The target is a RING-type E3 ubiquitin transferase from Vitis vinifera.

Target sequence: MVSKCLTKTTYHSSDQNQEEAMCTICLEEYKSKEEVGRMKNCGHEYHVGCIRKWLSMKNSCPICKAPALANGLKEE

Starting antibody Fv, numbered sequentially along each chain (H: heavy, L: light; target residues take no prefix): VH: QVQLQQSGAEVKKPGSSVKVSCKASGGTDLLYALSWVRQAPGQGLEWMGGILSLLDRANYAQKFQGRVTITADESTSTAYMELSSLRSEDTAVYYCAQVDGLTLNFEYWGKGTLVTVSS VL: SYVLTQPPSASGTPGQRVAISCSGSNSNIRRNKIHWYQQLPGAAPKLLIYSNDKRASGVPDRFSGSNSGTSASLAISRLQSEDEADYYCAAYDRRLRVFVFGGGTKVTVL

A model of the two together, with the target as the first chain:
Amino acid sequence: MVSKCLTKTTYHSSDQNQEEAMCTICLEEYKSKEEVGRMKNCGHEYHVGCIRKWLSMKNSCPICKAPALANGLKEE
Amino acid sequence: QVQLQQSGAEVKKPGSSVKVSCKASGGTDLLYALSWVRQAPGQGLEWMGGILSLLDRANYAQKFQGRVTITADESTSTAYMELSSLRSEDTAVYYCAQVDGLTLNFEYWGKGTLVTVSS
Amino acid sequence: SYVLTQPPSASGTPGQRVAISCSGSNSNIRRNKIHWYQQLPGAAPKLLIYSNDKRASGVPDRFSGSNSGTSASLAISRLQSEDEADYYCAAYDRRLRVFVFGGGTKVTVL
């Protein structure tokens, strides 16, 4: 089952006087209407494609290193 | 603690190429975001380029585009910077540095590799 | 490409305060966090201040940073002889996806 550890949302651009949020995996600002994956356990956010690639290699948040699947939770 | 071990000093002739290595140890995700920064004698720091190894994506400063190639080998935790068509102006200390993806600073630095280009 | 400009030198006597400016070419400095690196003679650069005003681990509180939106500043209070070094500001240009260093400032302790 895809994305058991993620909540997906759509990014909406801020005005030009404020920083756009950025994916820390690819170091690129989010563009309006891009899919953003939010880690359910820690709340950190990334491009959905970027975090899926990361999670294929590591069960951890790239920023805080917290487990992506909480202890005792498993994919169905 | 993260450590970045760089290859030893090199002496090169004009027109040749150099490949400098940077081996990371002592942490997790060591090669994920890594940059190369050079410093000519008596001069300032100059960013050359970097790699996001998970994505196999390199980016280069315009000045070096076409002459520099940055790669990584995750099986050995080693990144490489290759600079071609060397000129005397390329004589410098070459540093590798790990990028912190959250704050976008260079948290850890190698000790540098002196490359001397002379006839 | 984004340009960061620093004065080439600054000086002071022990106990004085020295400040180093770092200015960007346009409004993008407001959108980019400024970092500061110390380079002691013969050594690799070392992170000193990150994200405008945060001290790296182990950095004394006499080092401080600020960003007014058009210019950033590194201040060294209670200047000591070991502060004699080169100091570089730096930022990530989010539009071009490149890192940029200022030209560096040599601090001399008289």

All structures and effects on binding here come from computer prediction, not laboratory measurement.

## Step 1

Consider H:D29V, H:R57H and L:K33N. H:D29 rests on W54 and forms salt bridges with K58 and K65, H:R57 pairs with E28, and L:K33 grazes E19. Does predicted binding drop?

Yes, sharply, and the starting sequence remains the working design. The variant finds no reliable pose. Removing charged partners from both sides of the site is a plausible cause.

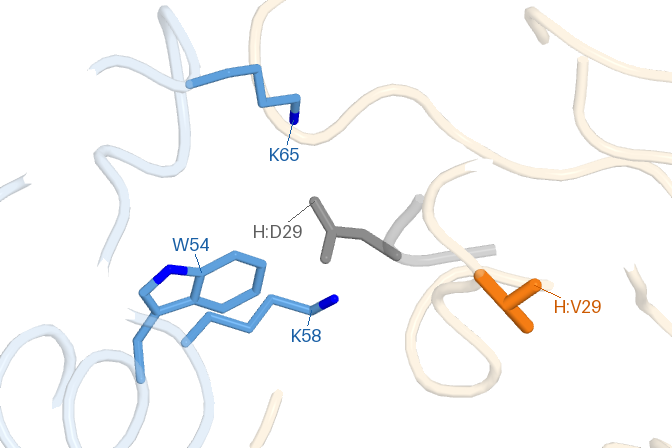
H:D29V near W54, K58 and K65, with the old side chain gray, the new one orange and target residues blue. Throughout, dashed lines are the polar contacts of just the one model drawn; the description keeps to bonds found in a majority of the models.

## Step 2

H:L52 packs against C26 and L27, H:G101 brushes M22, T24 and L27, and H:L104 lies on M22 and L27. Imagine a version with H:L52I, H:G101Q and H:L104V. How would its affinity compare?

It is predicted to be higher, and this becomes the working design. All three new residues touch L27, and H:Q101 hydrogen-bonds to the backbone of T24 and I25. Glutamine supplies reach and an amide that glycine lacks, which may explain the gain, though its effect is not isolated.

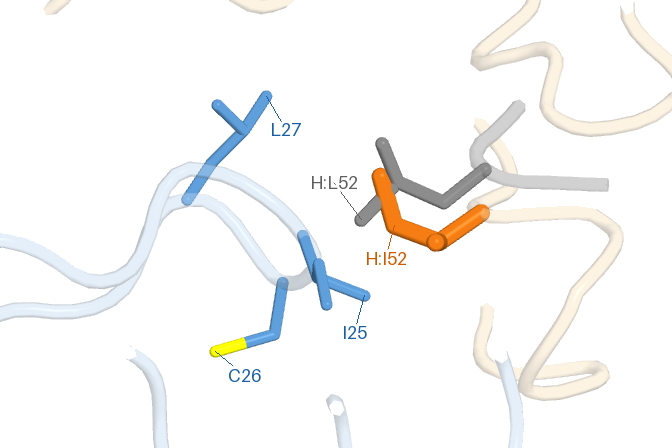
H:L52I beside I25, C26 and L27.

## Step 3

Take H:Y32A, L:I29L and L:F99W, where none of the old residues now holds a steady target contact. Is affinity likely to rise or fall?

The prediction is a rise, and these mutations join the working design. H:A32 only skims W54, and the other two stay off the target. Nearby, however, H:T28 settles on W54 and H:L31 on K58, while H:I52 shifts from L27 to C26. Removing the bulky tyrosine may let the first heavy-chain loop reseat.

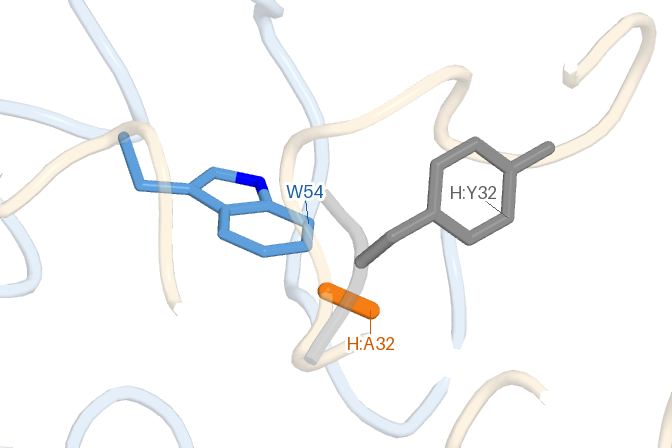
H:Y32A near W54.

## Step 4

H:A33 grazes L27, H:L102 packs on I63, and L:K33 brushes E19. Should we worry about H:A33V, L:K33S and H:L102V?

Yes, predicted binding is far worse, so the working design stands. The valines pack on L27 and I63, and the serine hydrogen-bonds to E19. But H:L31 leaves M57 and H:L55 leaves C50, suggesting that the local gains come with a poorer overall fit.

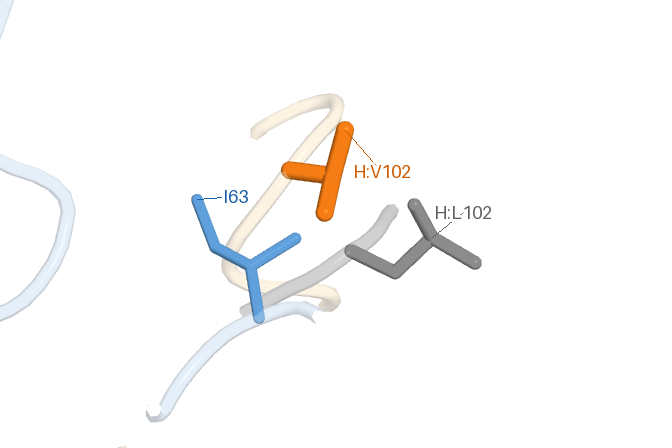
H:L102V beside I63.

## Step 5

H:L30S, H:L34I and L:I34V all replace residues without lasting target contacts. Do they bring stronger binding?

No, modelled binding weakens greatly, and we discard them. The replacements also stay off the target, yet H:L31 loses M57 and K58. These positions may support the shape of the binding loops.

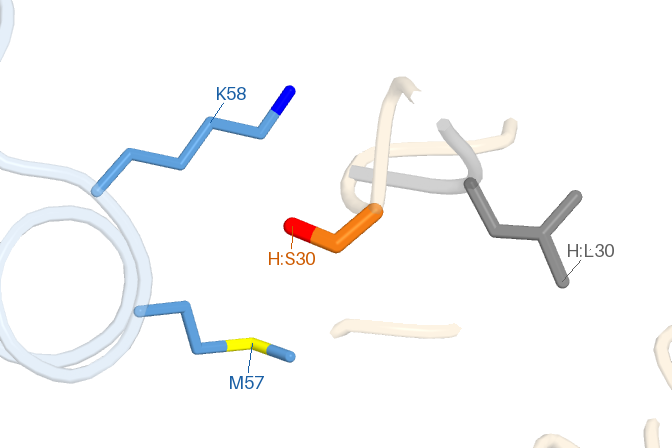
H:L30S with M57 and K58.

## Step 6

Now judge H:Q101K, L:Y92D and L:R94Q. H:Q101 bonds to the T24 backbone and packs against T24, W54, P62 and I63. L:Y92 covers M22 and L27 and bonds to the L27 backbone. L:R94 touches M22, pairs with E19 and E29, and bonds to the E20 backbone. Does binding fall?

Yes, steeply in the prediction, so the working design stays. H:K101 lacks the T24 bond, and L:D92 hardly reaches L27. L:Q94 finds backbone bonds to L27 and E29, but a neutral amide cannot form salt bridges. Any of these losses could matter.

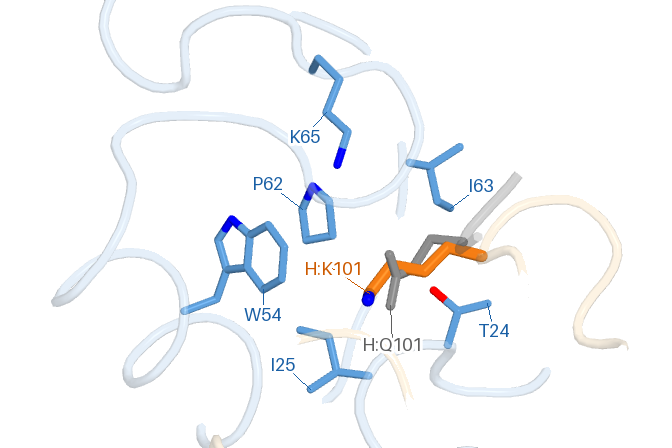
H:Q101K among T24, I25, W54, P62, I63 and K65.

## Step 7

H:L54 lies against K53 and W54, H:Q101 spans T24 to I63, and L:R94 pairs with E19 and E29. Picture H:L54F, H:Q101R and L:R94L. Where would affinity land?

Far below the working design, by prediction, so we drop them. H:F54 adds I25 and M57, and H:R101 keeps the T24 bond but leaves W54. L:L94 still packs, without salt bridges. Extra hydrophobic contact seems not to make up for lost charge pairing.

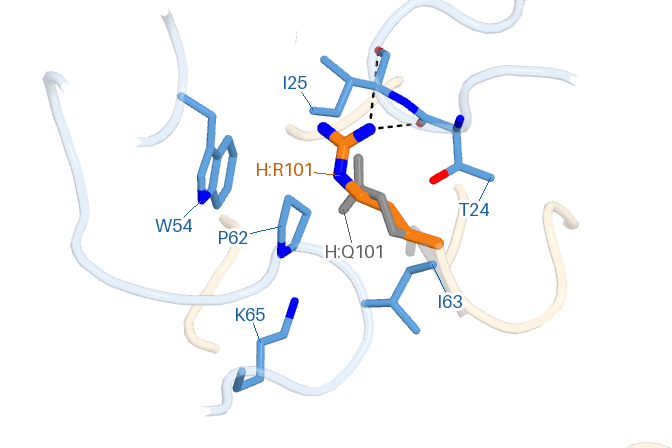
H:Q101R among T24, I25, W54, P62, I63 and K65.

## Step 8

Assess H:A32K, H:Q101N and L:Y92F. The alanine skims W54, the glutamine reaches from T24 to W54, P62 and I63, and the tyrosine holds M22 and L27. Gain or loss?

A loss is predicted, and nothing carries forward. H:K32 makes no stable contact. H:N101 keeps the T24 bond but, one carbon shorter, misses W54, P62 and I63. L:F92 lacks the hydroxyl and loses the backbone bond to L27. Both reach and hydrogen bonding probably count.

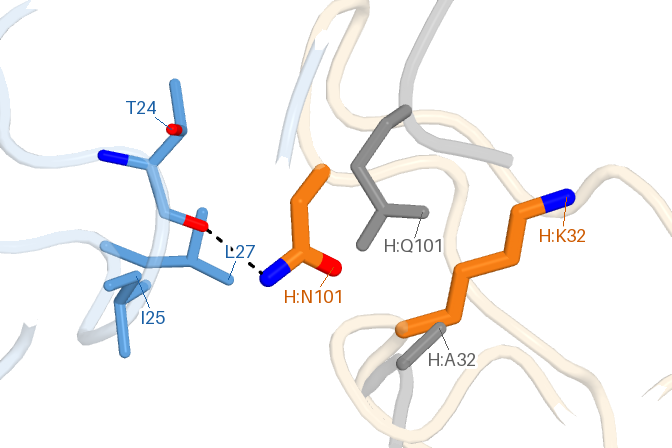
H:Q101N and H:A32K with T24, I25 and L27, the old binder laid onto the new pose.

## Step 9

The H:G27 backbone bonds to K58, H:V104 touches T24, and L:R94 pairs with E19 and E29. Might H:G27R, H:V104L and L:R94L wreck binding?

Yes, it is predicted to worsen greatly, and we set them aside. H:R27 loses contact, while H:L104 returns to M22 and L27. L:L94 lies against M22, E28 and E29, with no charge to offer the glutamates. Every variant lacking L:R94 fares badly, though each carries other mutations.

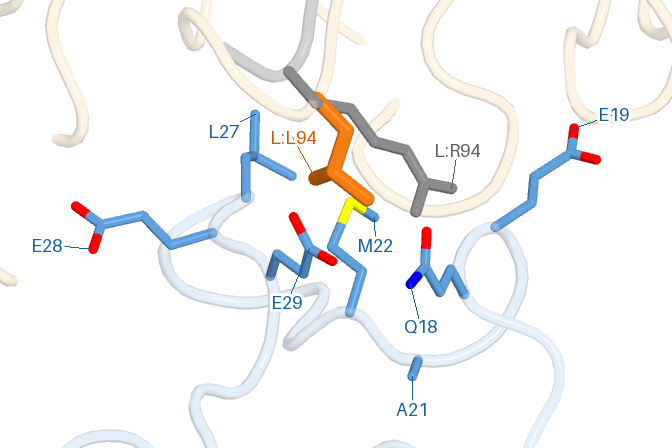
L:R94L with Q18, E19, A21, M22, L27, E28 and E29.

## Step 10

H:L31 packs on W54, M57 and K58, L:K33 grazes E19, and L:Y92 holds M22 and L27. Do H:L31F, L:K33E and L:Y92W strengthen binding?

No, computed binding weakens, and the working design remains. H:F31 loses the leucine's contacts, and L:W92 keeps L27 but not M22. L:E33 puts a negative charge beside E19, where repulsion probably adds to the cost.

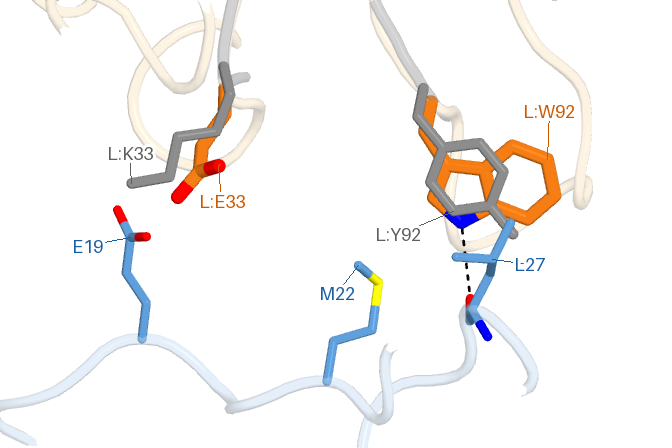
L:Y92W and L:K33E near E19, M22 and L27.

## Step 11

Weigh H:Q101Y, L:R31Y and L:Y92I. H:Q101 and L:Y92 each combine packing with a backbone bond, to T24 and L27 respectively, while L:R31 brushes E19. Does binding decline?

Yes, it is predicted to, so we keep none. H:Y101 packs broadly but lacks the T24 bond, L:Y31 touches N17, and L:I92 disengages. Packing alone seems a poor substitute for packing with a hydrogen bond.

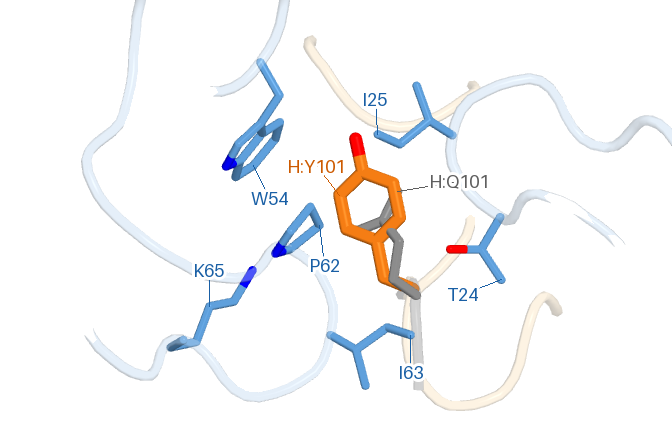
H:Q101Y among T24, I25, W54, P62, I63 and K65.

## Step 12

H:A33 skims L27, H:D100 grazes K65, and L:I34 has no steady contact. Suppose we make H:A33I, H:D100G and L:I34V. How does affinity compare?

It is predicted to be lower, and the working design is unchanged. H:I33 packs on L27, but H:G100 and L:V34 hold no contact, and H:L31 slips off W54 and K58. Added bulk or a more flexible loop may shift the fit.

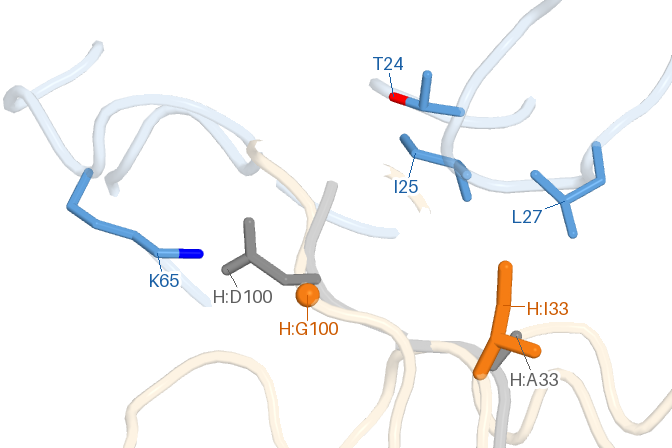
H:A33I and H:D100G with T24, I25, L27 and K65.

## Step 13

H:I52 rests on C26, H:R57 pairs with E28, and H:D100 brushes K65. Are H:I52K, H:R57N and H:D100Y likely to gain or lose affinity?

They are expected to lose it, and we pass them over. H:K52 bonds to the C26 backbone and takes over the E28 salt bridge as H:N57 lets go, while H:Y100 packs on K65. However, H:Q101 loses its T24 bond and L:Y92 leaves M22, which may outweigh the new contacts.

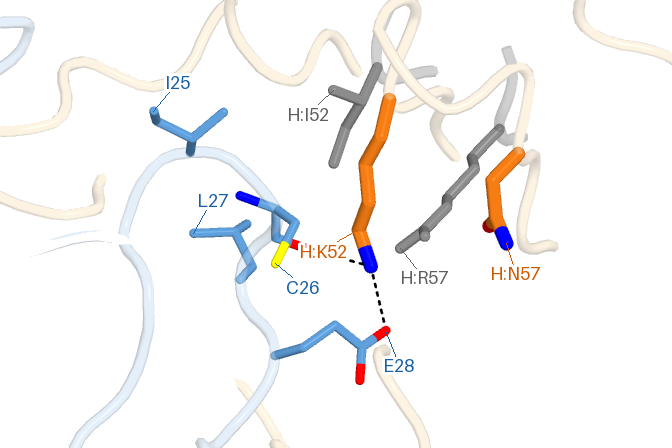
H:I52K and H:R57N near I25, C26, L27 and E28.

## Step 14

H:G27 bonds to K58 through its backbone, H:A33 grazes L27, and H:L102 touches I63. Are H:G27L, H:A33V and H:L102S cause for concern?

No, predicted binding is about the same, though we retain the working design. H:L27 only skims K58, H:V33 packs on the target's L27, and H:S102 still meets I63. H:T28 leaves W54, so that contact appears dispensable. H:A33V looks tolerable too, shifting suspicion in step 4 toward its companions.

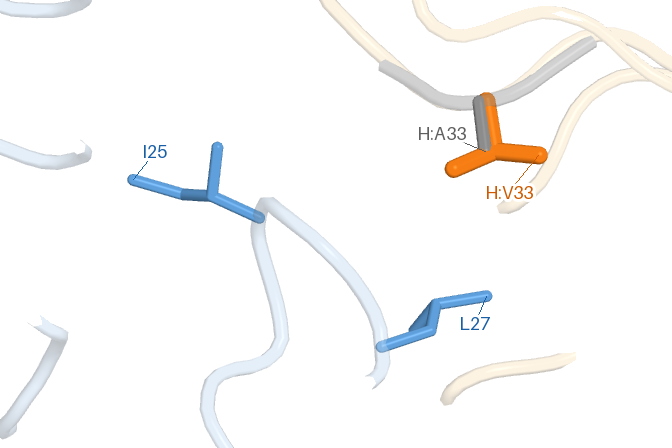
H:A33V beside I25 and L27.

## Step 15

H:L54 packs on K53 and W54, H:L102 on I63, and L:Y92 on M22 and L27. Do H:L54G, H:L102Y and L:Y92Q tighten binding?

No, predicted binding is much weaker, and we discard them. H:Y102 keeps I63, but H:G54 and L:Q92 make only glancing contacts. H:Q101 loses its T24 bond, and L:R94 its links to E19 and E20. Stripping hydrophobic surface from separate patches probably loosens the whole interface.

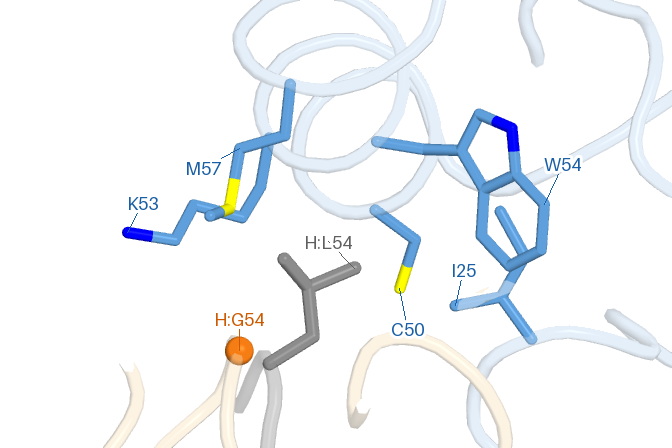
H:L54G with I25, C50, K53, W54 and M57.

## Step 16

Judge H:L34I, H:D100N and L:K33S. H:L34 stays off the target, while H:D100 and L:K33 just reach the oppositely charged K65 and E19. Does binding drop?

Yes, in the model, so the working design stands. None of the new residues holds a contact, and H:L31 loses M57 and K58, as it does with H:L34I in step 5. Altered loop support or lost long-range attraction could be responsible.

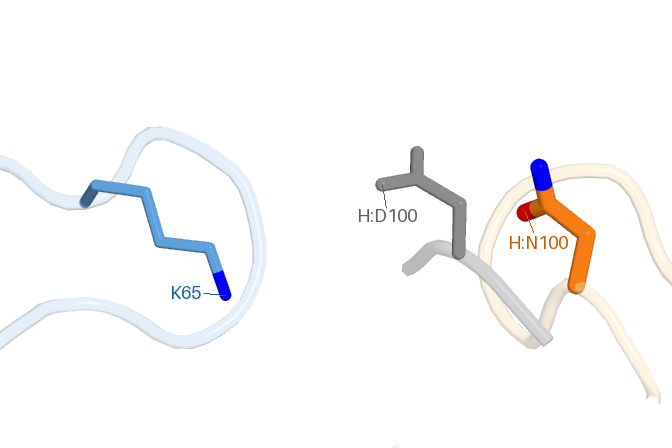
H:D100N near K65.

## Step 17

H:A33 brushes L27, H:S53 has no steady contact, and H:L102 packs on I63. Imagine H:A33V, H:S53I and H:L102I. What happens to affinity?

It is predicted to fall, and we leave these out. Contacts at the mutated positions scarcely change, so they do not explain the result. H:L31 again loses M57 and K58, hinting at an indirect effect.

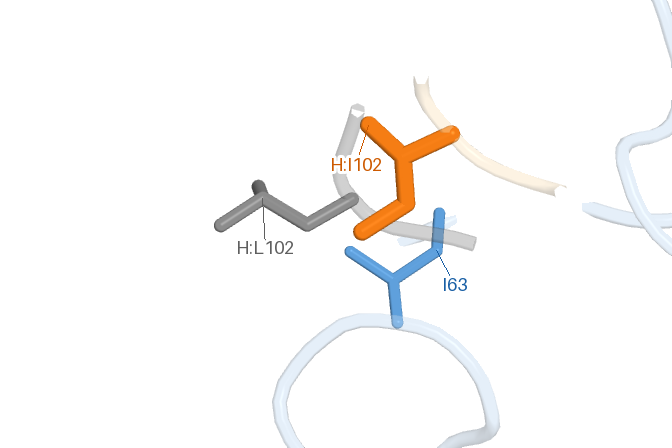
H:L102I beside I63.

## What does this target want?

The best design is the one from step 3, carrying H:Y32A, H:L52I, H:G101Q, H:L104V, L:I29L and L:F99W. It is predicted to bind far better than the start, with moderate confidence in its interface.

Final sequence: VH: QVQLQQSGAEVKKPGSSVKVSCKASGGTDLLAALSWVRQAPGQGLEWMGGIISLLDRANYAQKFQGRVTITADESTSTAYMELSSLRSEDTAVYYCAQVDQLTVNFEYWGKGTLVTVSS VL: SYVLTQPPSASGTPGQRVAISCSGSNSNLRRNKIHWYQQLPGAAPKLLIYSNDKRASGVPDRFSGSNSGTSASLAISRLQSEDEADYYCAAYDRRLRVWVFGGGTKVTVL

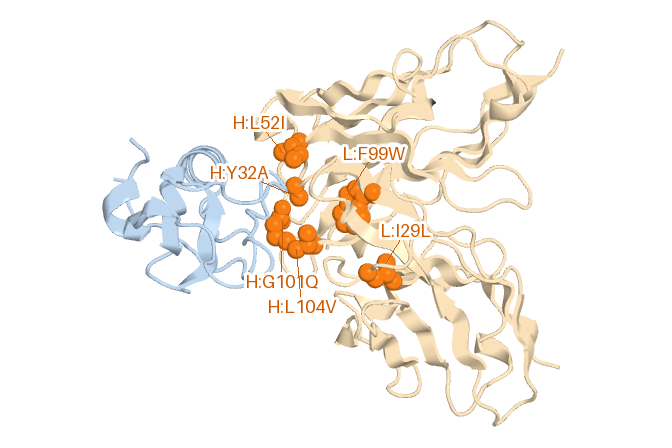
The whole final complex, with the target pale blue, the binder pale orange and side chains that differ from the start as orange spheres.

The predictions favor aliphatic side chains against the target's helical residues: H:L31 on W54, M57 and K58, H:L54 on K53 and W54, and H:L55 on C50, with H:I52 and H:L55 also covering C26. Along the target's loops, they favor residues that both pack and hydrogen-bond to backbone, namely glutamine at H:101 for T24 and tyrosine at L:92 for L27. The acidic stretch suits arginine, at L:94 for E19 and E29 and at H:57 for E28. A small residue appears to suit H:32, while H:102 reaches I63 with varied side chains.

The predictions argue against removing those arginines, placing an acid near E19, or disturbing residues that may support the loop around H:L31. Because the mutations come in groups, each preference remains an inference.